# A nanobody series against a Bacteroides RelE/ParE family toxin

The nanobody covered a patch of helices and a neighboring strand on its target, a RelE/ParE family toxin from a Bacteroides type II toxin-antitoxin system. This surface mixed aromatic and aliphatic side chains with positively charged ones. Every structure and outcome described here was computed, and none was measured.

Target sequence: MDALKVKWNKSAFRLFVQIVNWYSCNVGQKAAINVTQDFFNAIHHISLHPAIGMFDKKRSTSTKIYRSFLIHPKYRLIYRQTKTTIRIVDIVCNQMNPSL

Starting nanobody: QVQLQESGGGLVQPGGSLRLSCAASGFDITDYFYYWVRQAPEKGLEWVSTIIVAVNQTYYKDSVKGRFTVSRDNAKNTLYLQMNSLKPEDAAQYYCARGDLPKGDFDYRGQGTQVTVSS

Here is the predicted structure of the unmutated complex.
């Protein structure tokens, strides 16, 4: 099975950047690298198996199907599938955290 | 229009140094993943390095670690590849590329710049 192409919405990419930089500043560079790898491992799995994420009923419409995938206990990656592409649209924190 | 333009290639003796540039236009270099890739004659495209500009993370092919360094100048919207201690095996057409993953498919690349290493 061929992996779908991946594209980021700019807002989702910038959230990813904020998360990684938070770990770099507050935990350490090794943690920042590990978090980066956790996101990319999850995105790789989604690109091979787009239906693996939980259906997101609130975001989905008749024409656009959104799913979420748990990355790390703290984050969910929100994505949509097209015929050729996985589009990363949002990252949601499972905890209320005003700094994120 | 989105464009990547490589420059700085040339002829150098083994052990020499070159600095490649990749000028980006039509987009902000902080919004993507960037790669240096290379292709020698009769060989496939080979990944050399990745930089994630916004989080300042860099990754290198094992054979170039310690010799090659990626960097950027955000004000000039430009990426660089500093190549030191060049070997004949490094001779190739070098491309700068942009994508959404640390490795894999990229959506744009430049025309490339030739690096030749010979005595």
């Amino acid at each position: 099975m061929d992996a779908l192409k991946v594209k980021w919405n700019k807002s989702a990419f910038r959230l990813f950047v904020q998360i990684v930089n938070w770990y770099s500043c507050n935990v350490g560079q090794k943690a920042a690298i590990n978090v980066t790898q956790d996101f990319f491992n999850a995105i790789h799995h989604i690109s091979l198996h787009p239906a693996i994420g939980m259906f997101d009923k609130k975001r989905s419409t008749s024409t656009k199907i959104y799913r979420s995938f748990l990355i790390h206990p703290k984050y969910r990656l929100i994505y949509r599938q097209t015929k050729t592409t996985i589009r990363i649209v949002d990252i949601v924190c499972n905890q209320m955290n005003p700094s994120l | 229009q989105v464009q990547l333009q490589e420059s700085g290639g040339g002829l150098v003796q083994p052990g020499g140094s070159l600095r490649l540039s990749c000028a980006a236009s039509g987009f902000d270099i902080t919004d993507y993943f960037y790669y240096w890739v290379r292709q020698a004659p009769e060989k496939g495209l080979e990944w050399v390095s990745t930089i994630i500009v916004a989080v300042n993370q860099t990754y290198y092919k094992d054979s170039v670690k310690g010799r090659f360094t990626v960097s950027r100048d955000n004000a000039k919207n430009t990426l660089y590849l500093q190549m030191n201690s060049l070997k004949p095996e490094d001779a190739a057409q070098y491309y700068c590329a942009r994508g959404d993953l640390p490795k894999g498919d990229f959506d744009y690349r430049g025309q490339g710049t030739q690096v030749t290493v010979s005595s």

Residues were numbered sequentially along each chain, not by an antibody scheme. Each mutant was compared with the parent sequence, meaning the best design up to that point.

## Aspartate 31 to isoleucine

Asp31, in the nanobody's CDR1, formed a salt bridge with target Arg14. With isoleucine in its place, predicted affinity fell sharply. The mutant could not be placed reliably on the toxin, plausibly because a hydrocarbon side chain offered arginine no opposite charge.

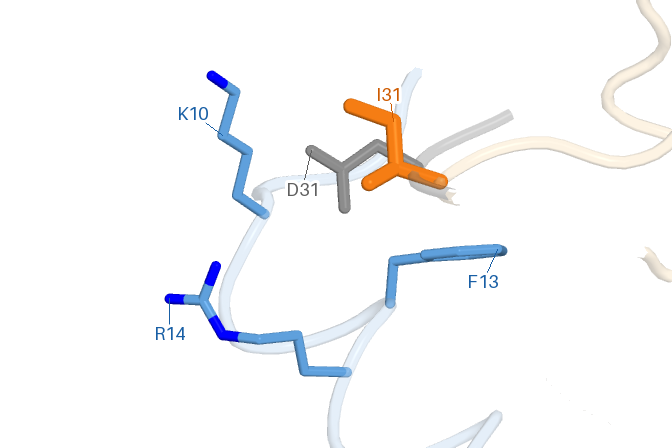
Aspartate 31 to isoleucine, with the old side chain in gray, the new one in orange, and target Lys10, Phe13 and Arg14 in blue. Dashes in these pictures mark polar contacts in a single prediction; the discussion ignores those that don't recur across predictions.

## Leucine 101 to glycine

Leu101 in CDR3 rested against target Val6. Replacing it with glycine left the ranking about level, and the parent sequence was kept. Glycine only grazed Val6, which suggested that the leucine contact had contributed little.

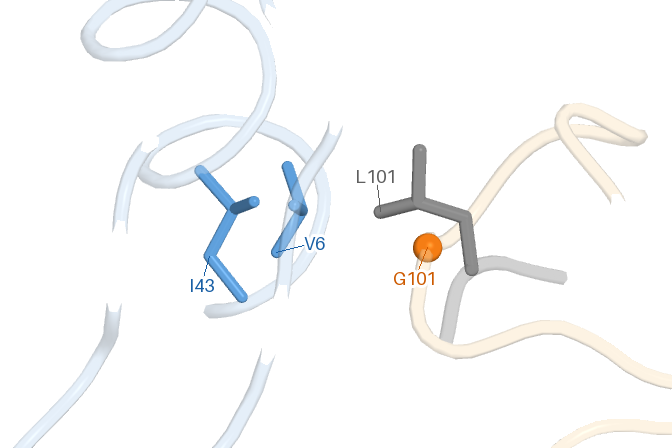
Leucine 101 to glycine, beside target Val6 and Ile43.

## Glutamine 57 to isoleucine

Gln57 in CDR2 lay against target Ile33 and Thr36 and hydrogen-bonded to the latter. Isoleucine was favored by the calculation and entered the parent sequence. It kept both neighbors without the hydrogen bond, while nanobody Tyr59 gained contact with target Phe40. Nonpolar packing may have outweighed the lost bond in this background.

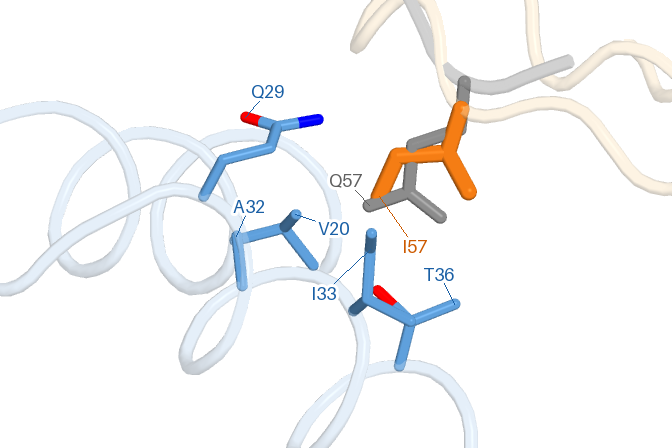
Glutamine 57 to isoleucine, among target Val20, Gln29, Ala32, Ile33 and Thr36.

## Tyrosine 59 to tryptophan

Tyr59 in CDR2 now leaned on target Phe40. The tryptophan mutant ranked about the same and was not retained. Its larger ring reached target Thr36 as well as Phe40, and nanobody Ile52 met target Phe16, but the added contacts brought no evident benefit.

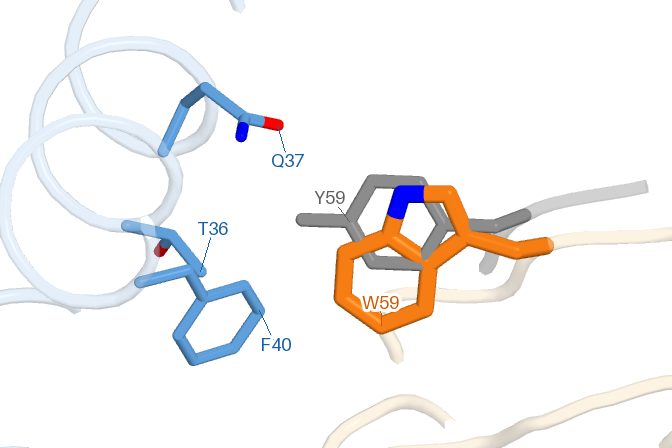
Tyrosine 59 to tryptophan, near target Thr36, Gln37 and Phe40.

## Leucine 101 to tryptophan

Leu101, whose partner was target Val6, was next changed to tryptophan. Predicted affinity rose, and this mutant became the parent sequence. The indole kept Val6 and extended to target Phe40, Ile43 and His44. It probably helped by spanning a largely nonpolar surface between strand and helix that leucine was too small to cover.

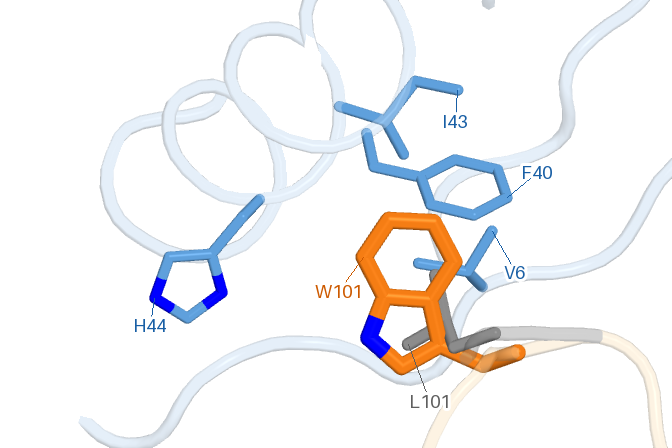
Leucine 101 to tryptophan, with target Val6, Phe40, Ile43 and His44.

## Tyrosine 32 to glutamate, tryptophan 101 to tyrosine, phenylalanine 106 to tyrosine

Before these replacements, Tyr32 brushed target Lys10 and Phe13, Trp101 covered target Val6, Phe40, Ile43 and His44, and Phe106 had no lasting contact. The combination gave a large predicted loss and was dropped.

Tyr101 only skimmed target Val6, Trp8 and Phe40, and neither Glu32 nor Tyr106 steadily engaged the toxin. Nanobody Phe33 gained contact with target Trp8, but Asp31 lost its salt bridge to target Arg14. The thinner packing and broken bridge were likely contributors, though no single replacement could be blamed.

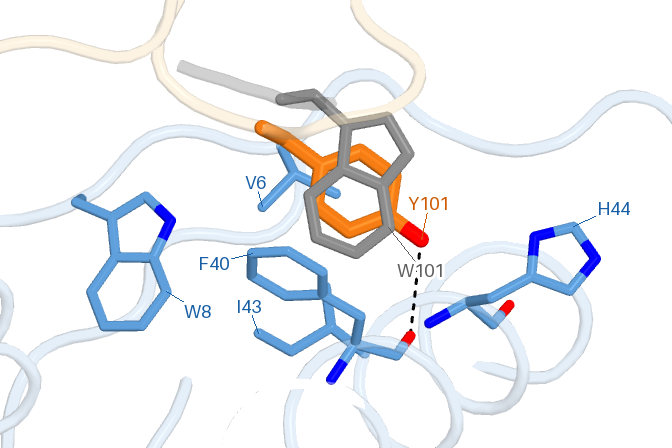
Tryptophan 101 to tyrosine, with target Val6, Trp8, Phe40, Ile43 and His44.

## Isoleucine 57 to glutamine

Ile57, which sat against target Ile33 and Thr36, was returned to glutamine with Trp101 now present. The mutant ranked far worse, so isoleucine stayed. No dependable complex emerged. Lost nonpolar packing may have mattered, but the contacts did not explain so large a drop, since the starting design had accommodated glutamine.

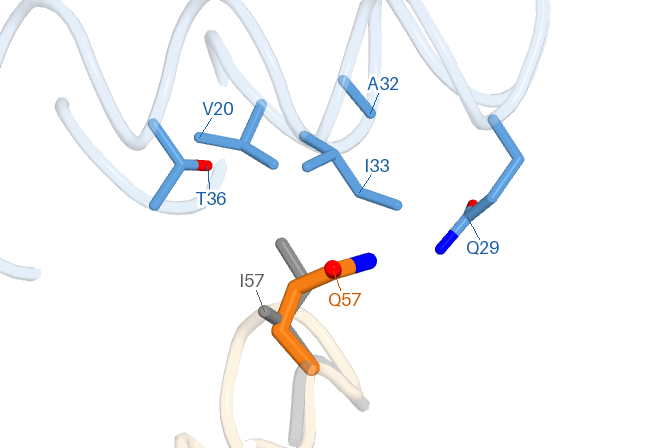
Isoleucine 57 to glutamine, overlaid on the parent's pose near target Ala32, Ile33 and Thr36.

## Tyrosine 34 to methionine, isoleucine 57 to glutamine, aspartate 100 to glutamate

The same reversion was then combined with replacements in CDR1 and CDR3. Tyr34 had no persistent target contact, and Ile57 touched target Ile33 and Thr36. Asp100 lay along target Lys7 and Trp8, with a backbone hydrogen bond to Trp8. Predicted affinity increased, and all three replacements passed into the parent sequence.

Gln57 kept both neighbors and hydrogen-bonded to target Thr36 and the backbone of Ala32. Glu100 formed a salt bridge with target Lys7, retained the backbone bond and added a hydrogen bond to the backbone of Trp8. Met34 made no steady contact. Glutamate's longer reach may have suited the strand, or methionine may have adjusted the loops, but their effects were not separated. Glutamine's value evidently depended on the surrounding sequence.

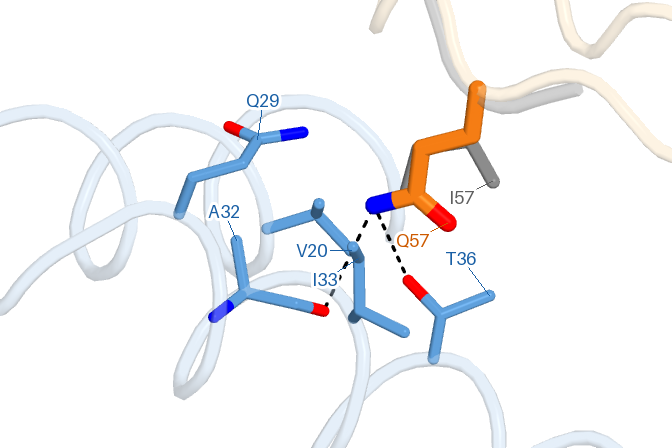
Isoleucine 57 to glutamine, among target Val20, Gln29, Ala32, Ile33 and Thr36.

## Tyrosine 59 to phenylalanine

In the new parent sequence, Tyr59 made only glancing contact with target Thr36 and Phe40. Predicted affinity held steady with phenylalanine, which was not adopted. The ring settled against Phe40, and the hydroxyl appeared dispensable.

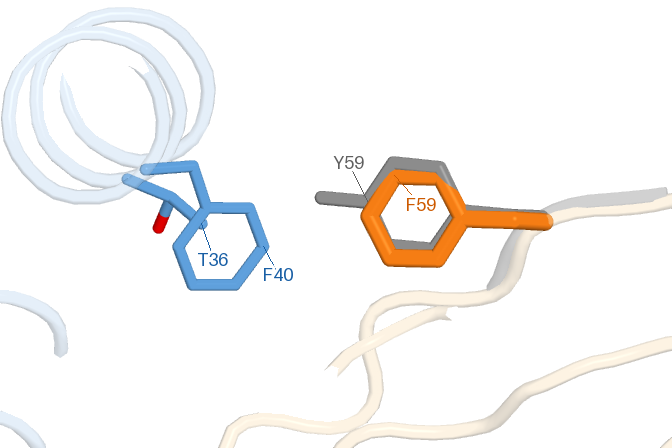
Tyrosine 59 to phenylalanine, beside target Thr36 and Phe40.

## Threonine 30 to valine

Thr30 in CDR1 lightly touched target Phe13. The calculation had no clear preference between it and valine, so threonine remained. The similarly shaped valine made the same faint contact, as might be expected at the rim of an interface.

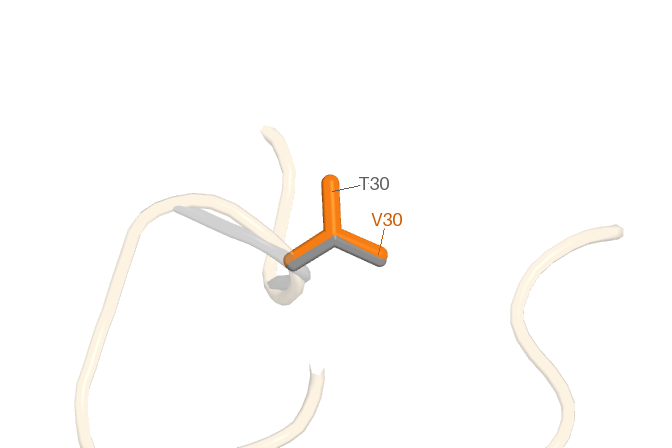
Threonine 30 to valine, with no target residue near enough to be drawn.

## Aspartate 31 to leucine

Asp31 lay against target Lys10 and paired with Arg14. Leucine was strongly disfavored by the calculation and gave no trustworthy binding arrangement. Together with the isoleucine mutant, this suggested that these basic target residues needed an acidic partner that nonpolar bulk could not replace.

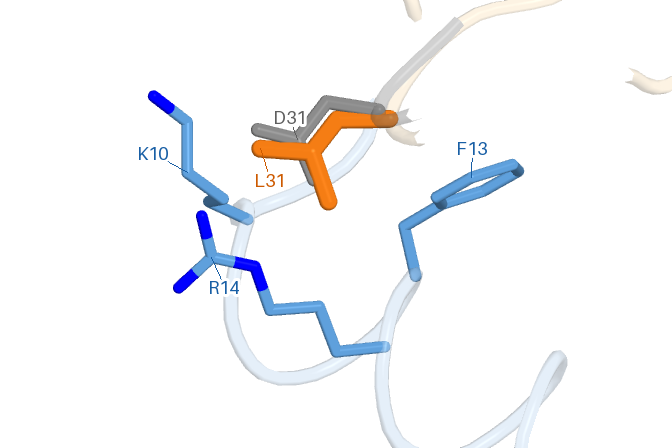
Aspartate 31 to leucine, overlaid on the parent's pose with target Lys10, Phe13 and Arg14.

## Tyrosine 32 to valine, alanine 54 to arginine, tyrosine 59 to methionine

Ala54 in CDR2 sat against target Val17, while Tyr32 grazed target Phe13 and Tyr59 grazed target Thr36 and Phe40. Predicted affinity decreased steeply when all three were replaced, and the nanobody's placement became uncertain. A long, charged arginine might have fitted poorly against Val17, but the two lost rings could also have been responsible.

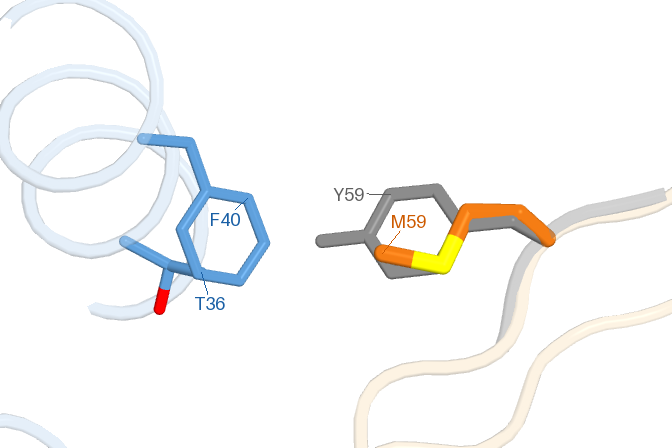
Tyrosine 59 to methionine, superimposed on the parent's pose beside target Thr36 and Phe40.

## Phenylalanine 33 to tryptophan

Phe33 in CDR1 contacted the rings of target Phe13 and Phe40. Enlarging it to tryptophan caused a large predicted loss. No reliable complex was available to inspect, but the indole may have been too bulky for this aromatic cluster.

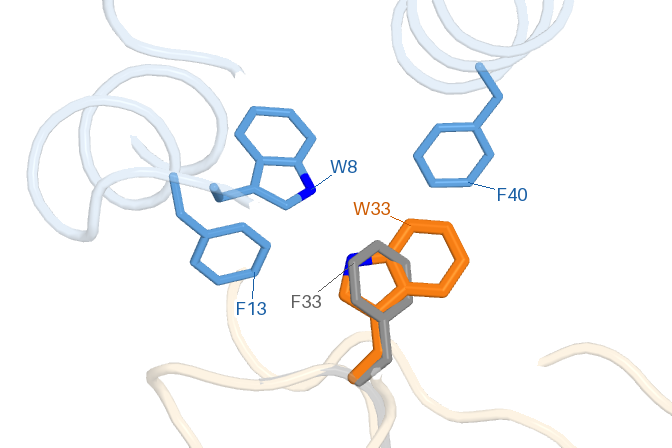
Phenylalanine 33 to tryptophan, overlaid on the parent's pose with target Trp8, Phe13 and Phe40.

## Tyrosine 59 to glycine

Tyr59, at the fringe of target Thr36 and Phe40, was reduced to glycine. This mutant ranked far worse and had no well-defined position on the toxin. Tyrosine's light contacts did not account for that. Since phenylalanine and tryptophan had been tolerated, a ring here may have supported the nanobody's own structure, or glycine may have loosened its backbone.

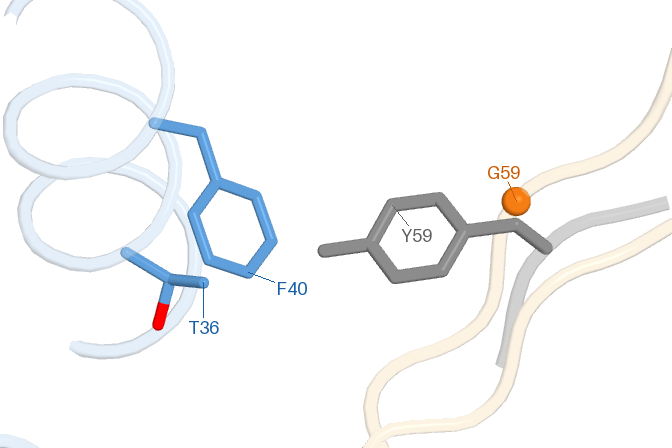
Tyrosine 59 to glycine, near target Thr36 and Phe40.

## Glutamate 100 to tryptophan

Glu100 held target Lys7 through a salt bridge and target Trp8 through hydrogen bonds. With tryptophan, predicted affinity fell a long way. Trp100 touched both residues and kept the backbone bond, but lacked the salt bridge and the additional hydrogen bond. Packing apparently could not substitute for the carboxylate.

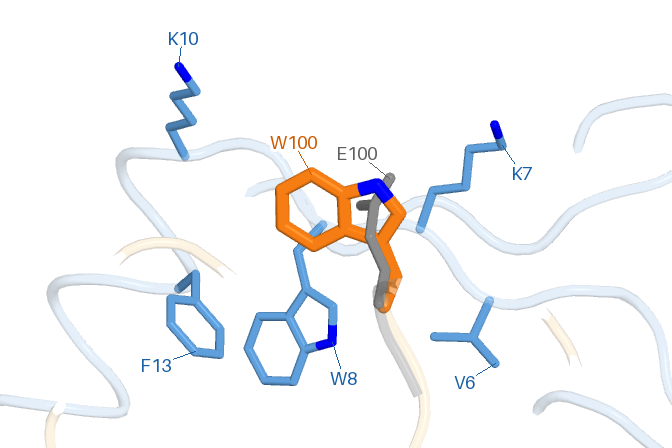
Glutamate 100 to tryptophan, with target Val6, Lys7, Trp8, Lys10 and Phe13.

## Glutamate 100 to arginine

The same glutamate, partner to target Lys7 and Trp8, was changed to arginine. The calculation heavily disfavored this mutant and found no convincing pose for it. A positive charge beside Lys7 probably turned attraction into repulsion.

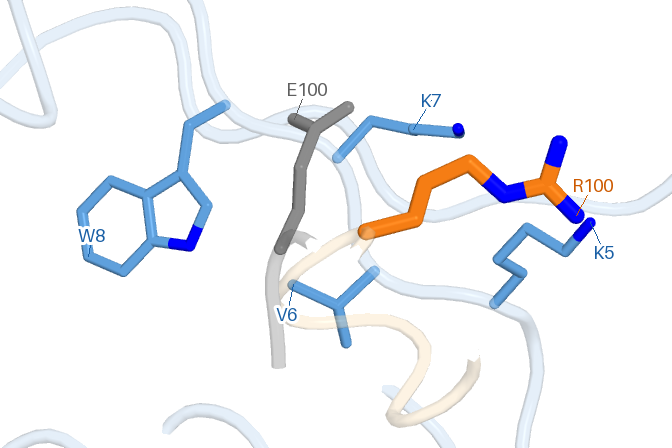
Glutamate 100 to arginine, superimposed on the parent's pose along target Lys5, Val6, Lys7 and Trp8.

## Tyrosine 32 to arginine

Tyr32 made marginal contact with target Phe13. The arginine mutant ranked worse and was set aside. Arg32 touched Phe13 just as lightly, so the contacts offered no explanation, although added positive charge might have been unwelcome near a basic target surface.

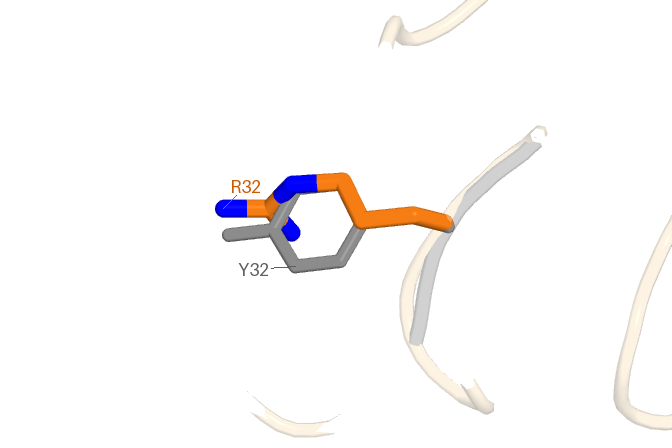
Tyrosine 32 to arginine, with no target residue close enough to appear.

## Isoleucine 52 to glutamine

Ile52 in CDR2 rested on target Phe40. A large predicted loss followed its replacement with glutamine, and the parent sequence stood. The complex could not be modelled with confidence, perhaps because a polar amide was costly to bury against the phenyl ring.

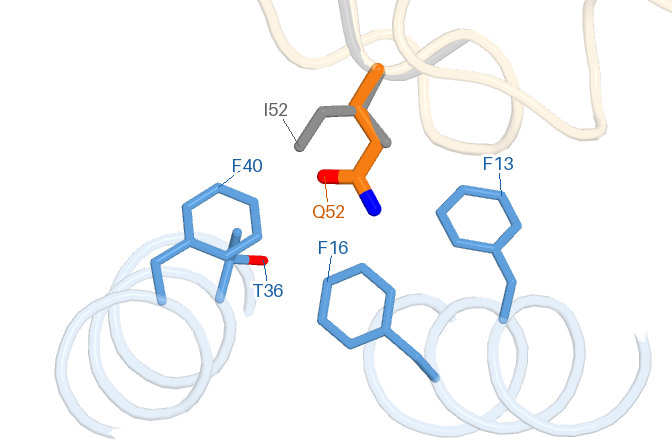
Isoleucine 52 to glutamine, overlaid on the parent's pose with target Phe13, Phe16, Thr36 and Phe40.

## The best-ranked design

Final nanobody: QVQLQESGGGLVQPGGSLRLSCAASGFDITDYFMYWVRQAPEKGLEWVSTIIVAVNQTYYKDSVKGRFTVSRDNAKNTLYLQMNSLKPEDAAQYYCARGEWPKGDFDYRGQGTQVTVSS

This design ranked far better than the start and had a confidently predicted interface. It carried tyrosine 34 to methionine, aspartate 100 to glutamate and leucine 101 to tryptophan, while position 57 had returned to glutamine.

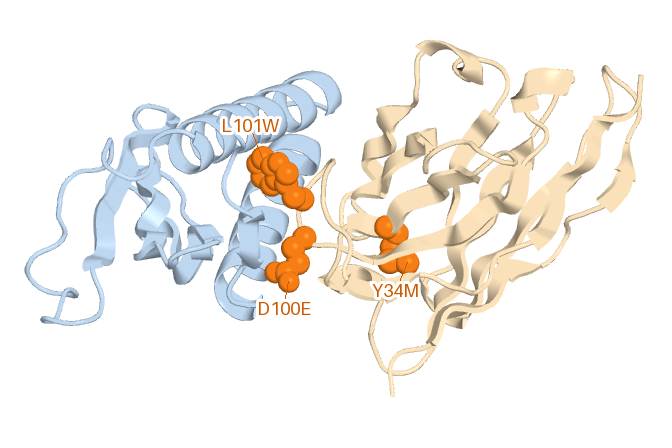
The whole final complex, with the target in pale blue, the nanobody in pale orange and the side chains that differ from the start as orange spheres.

## What the predictions favored against this toxin

The predictions favored acidic binder residues opposite the toxin's basic ones. Asp31 paired with target Arg14, and Glu100 paired with target Lys7 while hydrogen-bonding to the strand at Trp8. Asp105 also formed a salt bridge with target Lys5, although it was never varied.

The nonpolar surface called for hydrophobic side chains of fitting size. Binder Phe33, Ile52, Trp101 and Pro102 gathered around target Phe40, with tryptophan preferred at position 101 but phenylalanine at 33. Binder Ala54 and Val55 covered target Val17. Opposite target Ile33 and Thr36, isoleucine ranked above glutamine at position 57 in direct comparisons, yet glutamine served in the best design alongside Met34 and Glu100. Position 59 accepted each aromatic side chain tried.

The calculations argued against nonpolar replacements for the acids at binder positions 31 and 100, arginine at 32 or 100, a larger ring at 33, a polar amide at 52 and glycine at 59.